Biochemist: The residue that stands out at this site is a glycine, in a loop between a helix and a strand, with no side chain to shield its backbone. It belongs to a NADAR family protein from a Chloroflexota bacterium, possibly just one domain of it.

The target sequence is: METTIYEFQGLYRYLSNFYPLRFPITDEYGISYPTVEHAFQAAKTLDRGRRADISNRKTPSEAKKLGRTLSLRPDWEDVKVELMYGFLTQKFVLNEDLRIKLCATGSAQLIEGNTWGDRFWGICNGTGLNILGECLMAIREGFRYGTTRRRYSREDLRLSK

The starting design, an 81-residue minibinder, is: MKSYSFYFFLKNKKGEIVAFEIRKDSEGKLIITFISKKGVRFLSLEEFEKELKKLKKEGFLPISGLSVEEIIEIVRKYEEE

Predicted structure:
């Protein structure tokens, strides 16, 4: 049994942001996206029309190319990880078959290995922050324990006043 | 303005899972996202409280073991931050 998954290919392609979703991601304007990559690229702007343009790209590669042309929302660097986490949560809540596969990875390390130099979201040539893998592992934990990021206890509620 | 989000997952006896995503936008406005097999809905705080009570009647229980009341208080506290 593998304790580390080093890339989101083959049997693990469903972990990729490029994987097509039977049940799509939806943003706050009600726009639907066929992949996490479409949703992520569209989220770079608050302009509803530009988001719709991205949502209509046939492939996540085309969505990514179009996303590079956007004027970034002023808070992009502050929110991009939490937005990614939210889109991934929608992916695995809405797509039960993919959620079952994610949970079946148990406690395995999930690494987005890549050859194109992405060291923020993944790992390239043995280095990187692997933020995508960290998000996936945290979501897997959320399905196990019922909350993610922060846990509130009865003591926390009592102190709220 | 710091932005963070957190989630509550609920499950019924059939194993169906629903989720609430709780976050704030860049202006600090509360955004509540309800994720279920019927799709994604964006709720006000009042709608969130109503939906949680409805889910309890439908047999959904928080996976964490928190009560519906505890969850509501957590979200109300978060809104005040």
């Amino acid at each position: 049994m593998e304790t580390t998954i080093y890339e989101f290919q083959g049997l693990y392609r469903y972990l990729s942001n490029f994987y097509p979703l039977r049940f799509p991601i939806t943003d706050e304007y009600g726009i639907s996206y066929p992949t996490v990559e479409h949703a992520f690229q569209a989220a770079k702007t608050l302009d509803r029309g530009r988001r719709a343009d991205i949502s209509n790209r046939k492939t996540p590669s085309e969505a990514k190319k179009l996303g590079r042309t956007l004027s970034l929302r002023p808070d992009w660097e502050d929110v991009k990880v939490e937005l990614m986490y939210g889109f991934l949560t929608q992916k695995f809540v809405l797509n039960e078959d993919l959620r079952i596969k994610l949970c079946a990875t148990g406690s395995a390390q999930l690494i987005e290995g890549n050859t194109w130099g992405d060291r923020f979201w993944g790992i390239c040539n043995g280095t990187g922050l692997n933020i995508l893998g960290e998000c996936l592992m945290a979501i897997r934990e959320g399905f196990r324990y019922g909350t993610t990021r922060r846990r509130y206890s009865r003591e926390d509620l009592r102190l709220s006043k | 303005m710091k932005s963070y989000s957190f989630y509550f997952f609920l499950k019924n006896k059939k194993g169906e899972i629903v989720a609430f995503e709780i976050r704030k936008d860049s202006e600090g406005k509360l955004i509540i996202t309800f994720i279920s097999k019927k799709g994604v809905r964006f709720l006000s705080l009042e709608e969130f409280e109503k939906e949680l009570k409805k889910l309890k009647k439908e047999g959904f229980l928080p996976i964490s073991g928190l009560s519906v009341e505890e969850i509501i208080e957590i979200v109300r506290k978060y809104e005040e931050e």

How do they meet?

Structural biologist: Every structure and binding outcome here comes from computation, not measurement. That glycine is the target's G146. The binder's F9, in its first strand, forms a backbone hydrogen bond with it, while the binder's I63 and S64 rest against it. Other strands of the binder cover the target's helical face around T89, Q90 and V93.

Biochemist: The first step is Y7W, in the binder's first strand. What does it do?

Structural biologist: Y7 lies against the target's Y85 and T89 and hydrogen-bonds to the G86 backbone. The mutation is predicted to be harmless, with no gain. Tryptophan covers the same residues, and its backbone bonds to the target's T147 and T148. Either ring seems to fit, and the parent sequence, meaning the best so far, stays.

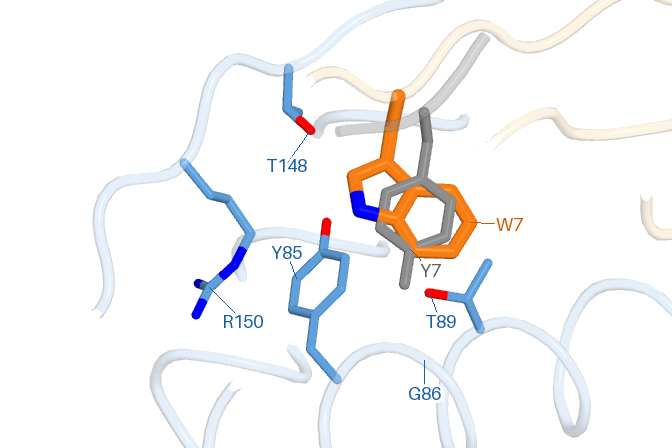
Y7W near the target's Y85, G86 and T89, with the old side chain gray, the new one orange and target residues blue. Only one of the repeated predictions is pictured each time, with dashes for its possible hydrogen bonds; a bond that most other predictions lack is treated as absent in the text.

Biochemist: What about F42Y, in the fourth strand?

Structural biologist: F42 rests on the target's D27 and E28. The predicted effect is neutral. Tyrosine touches the same pair, so its hydroxyl apparently adds little, and F42 remains.

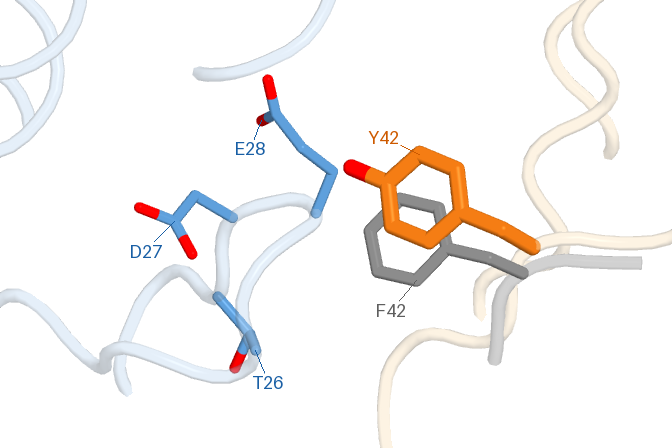
F42Y beside the target's T26, D27 and E28.

Biochemist: And I63V, in a loop?

Structural biologist: I63 sits against the target's G146. The calculation has no preference between the two. Valine keeps that contact and also meets the target's Y145, so the lost carbon seems dispensable. The parent sequence is unchanged.

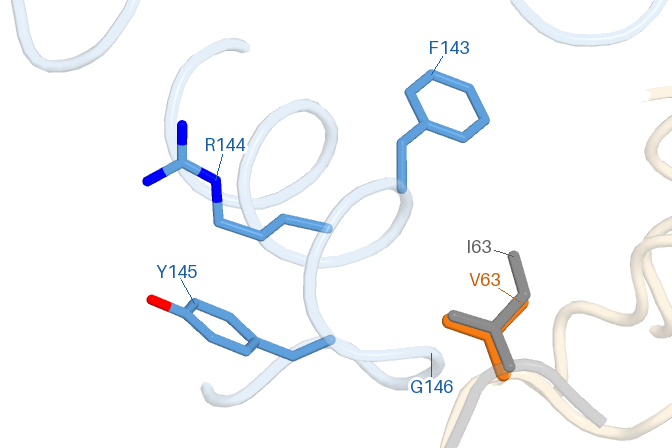
I63V with the target's F143, Y145 and G146.

Biochemist: How does E70D fare, in the second helix?

Structural biologist: E70 has no lasting contact with the target. Shortening it is predicted to be harmless, though not worth keeping. Aspartate has the same charge and finds no partner either.

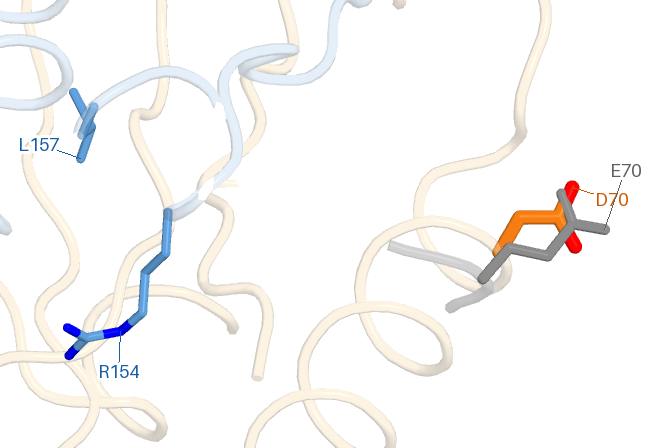
E70D with the target's R154 and L157.

Biochemist: What happens with Y4F, in the opening loop?

Structural biologist: Y4 only grazes the target's E82. The variant is neither a better nor a poorer predicted binder. Phenylalanine brushes the target's D156 instead, suggesting that neither ring is firmly seated. Y4 stays.

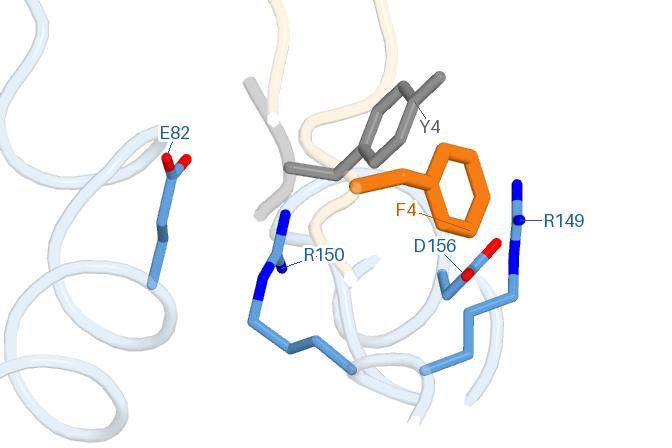
Y4F with the target's E82, R149, R150 and D156.

Biochemist: Back in the fourth strand, what does V40L do?

Structural biologist: V40 touches the target's T26 and Q90. This variant is a better predicted binder and becomes the parent sequence. Leucine lies against D27 and Q90, and its longer reach probably fills the space between the target's strand and helix better. Elsewhere, the binder's Y7 and G15 gain backbone hydrogen bonds to the target's T147 and R99, respectively.

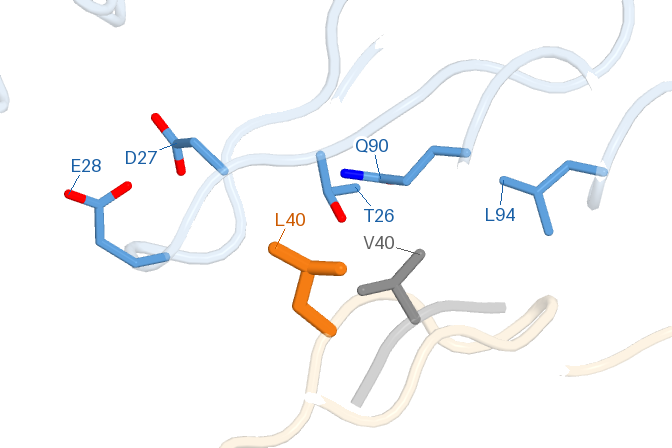
V40L among the target's T26, D27, Q90 and L94.

Biochemist: And L40A at that same position?

Structural biologist: L40 spans the target's D27 and Q90. The predicted effect is strongly negative, so leucine stays. Alanine hardly reaches T26, D27 or Q90. Together with the valine result, this suggests that the spot needs enough nonpolar bulk to bridge the gap.

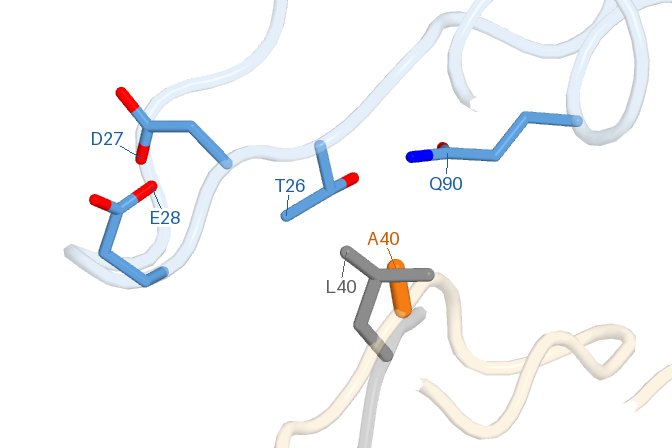
L40A with the target's T26, D27 and Q90.

Biochemist: The next step combines F9H, K14R, I17L and I35L. What are those positions doing?

Structural biologist: In the binder's first three strands, F9 nestles among the target's T89, V93, G142, F143 and G146, I17 touches V93, R99 and F143, and I35 touches Q90 and V93. K14, in a loop, skims the target's E96. The combination is heavily disfavored by the calculation and is dropped. No reliable bound arrangement emerges, so there are no new contacts to describe. A polar histidine in the largely nonpolar seat of F9 is a plausible cause, but no mutation is isolated here.

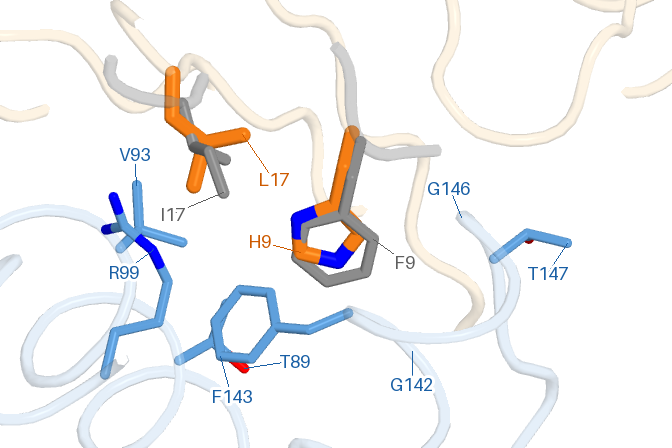
F9H and I17L with the target's T89, V93, R99, F143 and G146.

Biochemist: What about the loop mutation S64A?

Structural biologist: S64 lies against the target's G146. The variant is a poorer predicted binder, so serine stays. Alanine still touches G146, and the contacts don't explain the loss. Perhaps the hydroxyl helps shape the binder's loop.

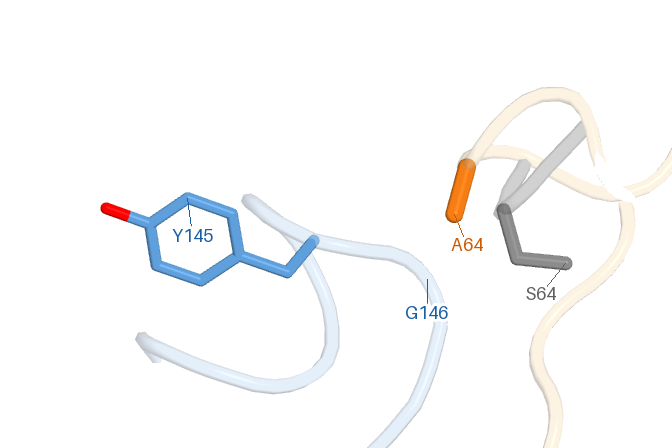
S64A beside the target's Y145 and G146.

Biochemist: And next door, I63L?

Structural biologist: I63 also leans on the target's G146. Leucine is predicted to be harmful and is not kept. It retains that contact, but the binder's G15 loses its hydrogen bond to the target's R99, and I17 leaves the target's V93. Since valine is tolerated, branching close to the backbone, which valine and isoleucine share, may help seat the binder.

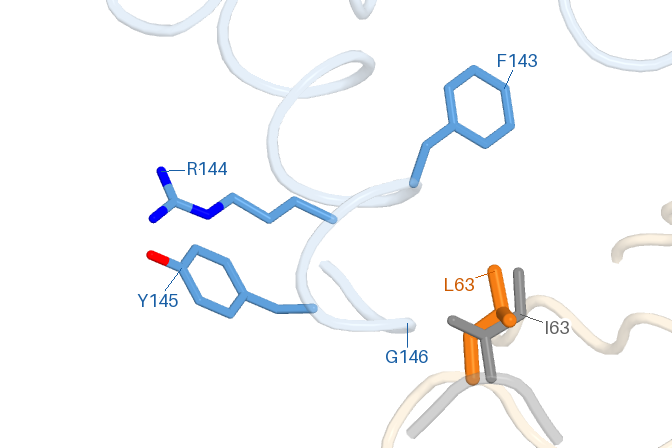
I63L with the target's F143, Y145 and G146.

Biochemist: What does S5E do to the first strand?

Structural biologist: S5 pairs with the target's R150 through a backbone hydrogen bond. The predicted effect is negligible, and S5 remains. Glutamate preserves the bond and touches the target's Y152, but sits near the like-charged E82 of the target. Those effects may cancel, or the backbone may be what counts.

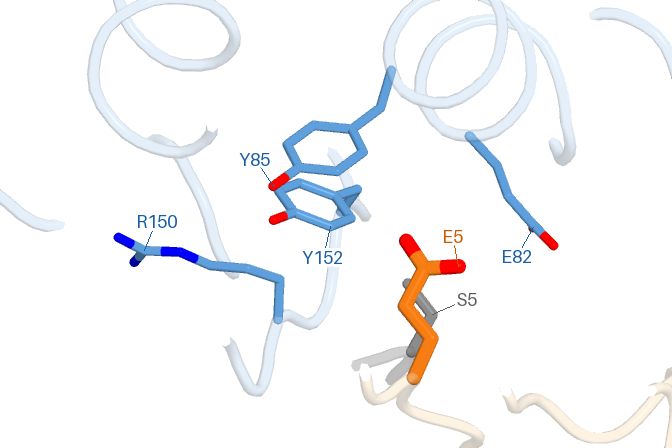
S5E among the target's E82, Y85, R150 and Y152.

Biochemist: How about I17A, in the second strand?

Structural biologist: I17 contacts the target's V93, R99 and F143. Alanine is favored by the calculation and enters the parent sequence. It only brushes V93 and R99, so added contact cannot explain the gain. Isoleucine may crowd this part of the target's surface, with a smaller residue letting the neighbors settle.

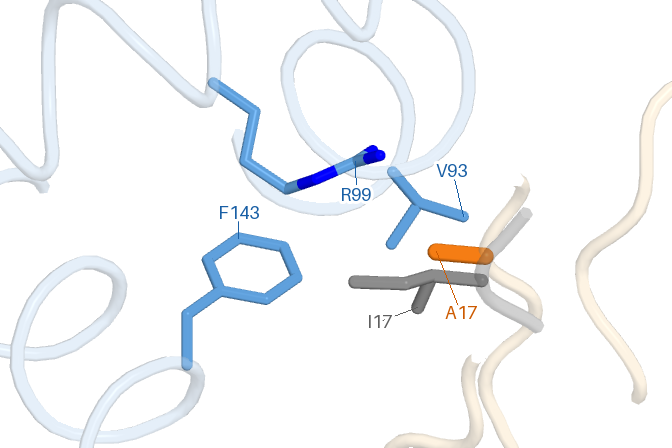
I17A facing the target's V93, R99 and F143.

Biochemist: And S36D, just after the third strand?

Structural biologist: S36 makes glancing contact with the target's L94. The mutation is predicted to be very harmful and is discarded. Aspartate is equally marginal there, but the binder's F9 loses the target's V93, and L40 loses the target's D27. A charge beside a nonpolar leucine, or a reshaped loop, could be disturbing the surrounding packing.

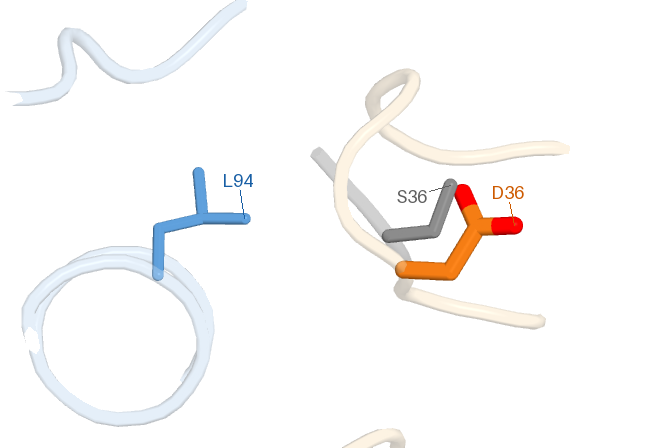
S36D near the target's L94.

Biochemist: What comes of S3N, L10F, T33V and I35M together?

Structural biologist: S3, in the opening loop, has a backbone hydrogen bond with the target's Y152. Of the strand residues, L10 and T33 have no steady target contact, and I35 rests on the target's Q90 and V93. The predicted effect is positive, and all four join the parent sequence. M35 now lies on T89 and Q90, and the binder's A17 settles against V93. N3 just brushes the target's R150, while F10 and V33 stay out of contact. Flexible methionine may suit the helix surface, or F10 and V33 may firm up the binder's fold, but the credit cannot be divided.

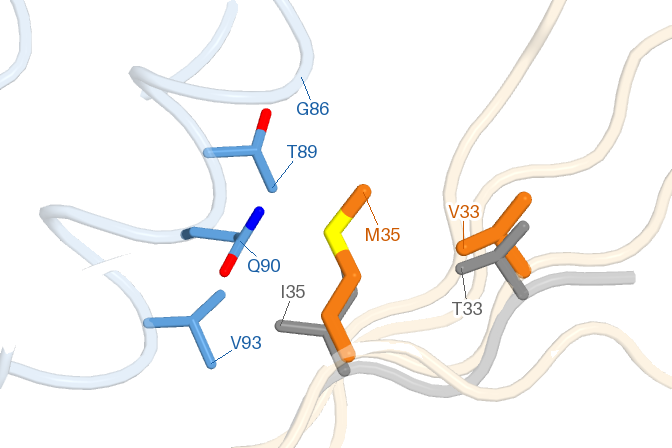
I35M and T33V with the target's G86, T89, Q90 and V93.

Biochemist: What does E21H do, in the second strand?

Structural biologist: E21 has no steady partner on the target. The calculation is indifferent to this mutation, so E21 stays. Histidine does hydrogen-bond to the target's E82, while the binder's M35 loses the target's T89. A new hydrogen bond need not be a net gain, perhaps because it replaces bonds to water.

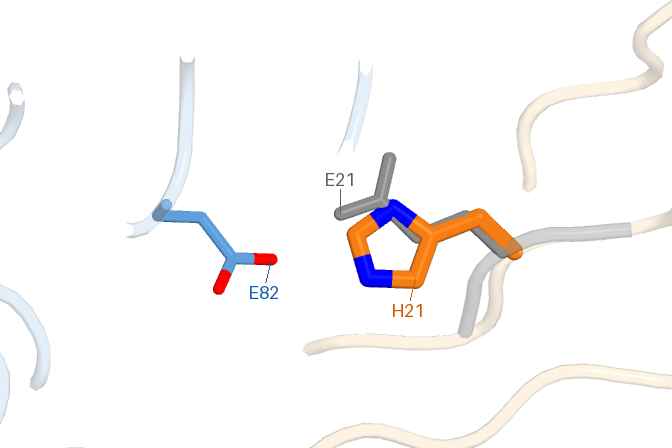
E21H with the target's E82.

Biochemist: And K2S, at the start of the chain?

Structural biologist: K2 makes no persistent contact with the target. Replacing it is predicted to be harmless, and the parent sequence stands. Serine makes none either. Elsewhere, the binder's R23 forms a salt bridge with the target's E82, but the binder's E21 also nears that acid, which may offset it.

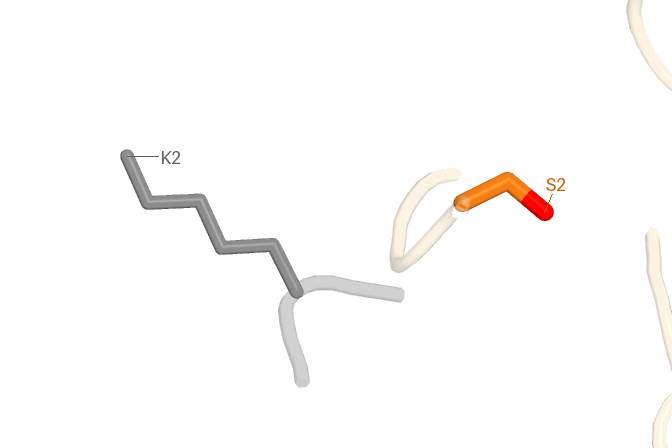
K2S, with the old binder laid onto the new pose and no target residue close enough to draw.

Biochemist: What about K29N, in the third strand?

Structural biologist: K29 is likewise out of regular contact with the target. The predicted effect is neutral, and the mutation is not carried forward. Asparagine also stays clear, which probably explains why it matters so little.

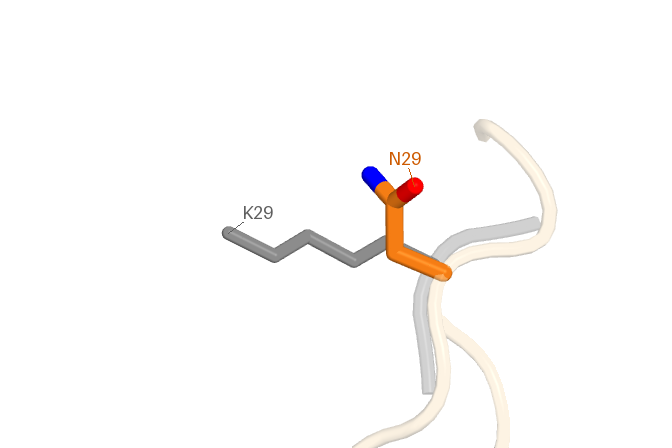
K29N, with no target residue close enough to draw.

Biochemist: And S64N, back in the loop?

Structural biologist: S64 still rests on the target's G146. Asparagine is disfavored by the calculation, so serine remains. The contact survives, again leaving the loss unexplained. With both alanine and asparagine falling short, the loop may need serine's particular combination of small size and a hydroxyl.

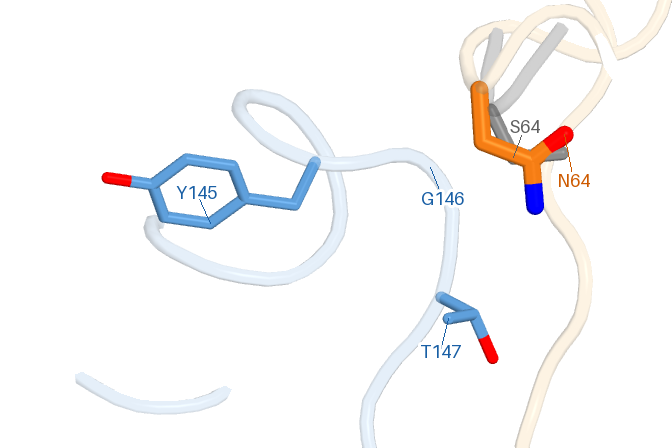
S64N beside the target's Y145, G146 and T147.

Biochemist: Which design comes out best overall?

Structural biologist: The one carrying V40L, I17A and the group of S3N, L10F, T33V and I35M. It is a far better predicted binder than the starting design, and its interface is modelled with confidence.

Its sequence is: MKNYSFYFFFKNKKGEAVAFEIRKDSEGKLIIVFMSKKGLRFLSLEEFEKELKKLKKEGFLPISGLSVEEIIEIVRKYEEE

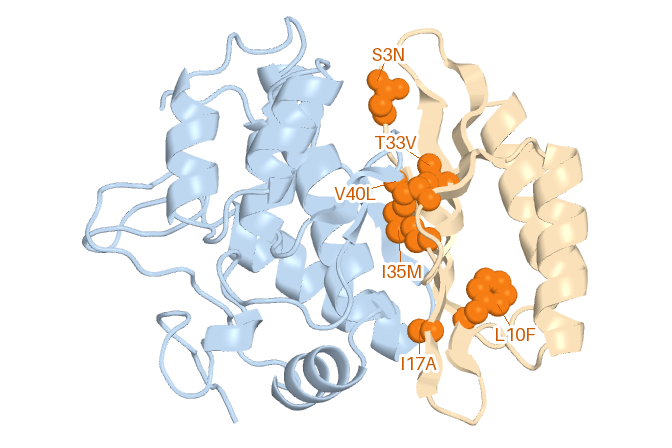
The whole final complex, with the target pale blue, the binder pale orange and the side chains that differ from the start as orange spheres.

Biochemist: So what does this target want from a binder?

Structural biologist: The predictions favor a binder strand that pairs with the target's backbone, through S5 with R150, Y7 with T148 and F9 with G146. Binder position 7 accepts tyrosine or tryptophan over the target's T89. F9 fills the seat formed by the target's T89, V93, G142 and F143, although its importance is inferred from the structure, since it is never changed alone.

Around that strand, they favor leucine at binder position 40, spanning the target's D27 and Q90, and a small alanine at position 17, facing the target's V93. Methionine at position 35 fits over the target's T89 and Q90, though it is supported only as part of a group, and position 42 takes phenylalanine or tyrosine. Against the target's G146, the binder's loop does best with isoleucine or valine at 63 and serine at 64.

The calculation argues against alanine at binder position 40, aspartate at 36, leucine at 63, alanine or asparagine at 64, and the combination containing F9H. Single changes at the binder's periphery, even one adding a hydrogen bond, bring little predicted benefit. What the predictions favor is backbone pairing flanked by nonpolar side chains, each sized to its space.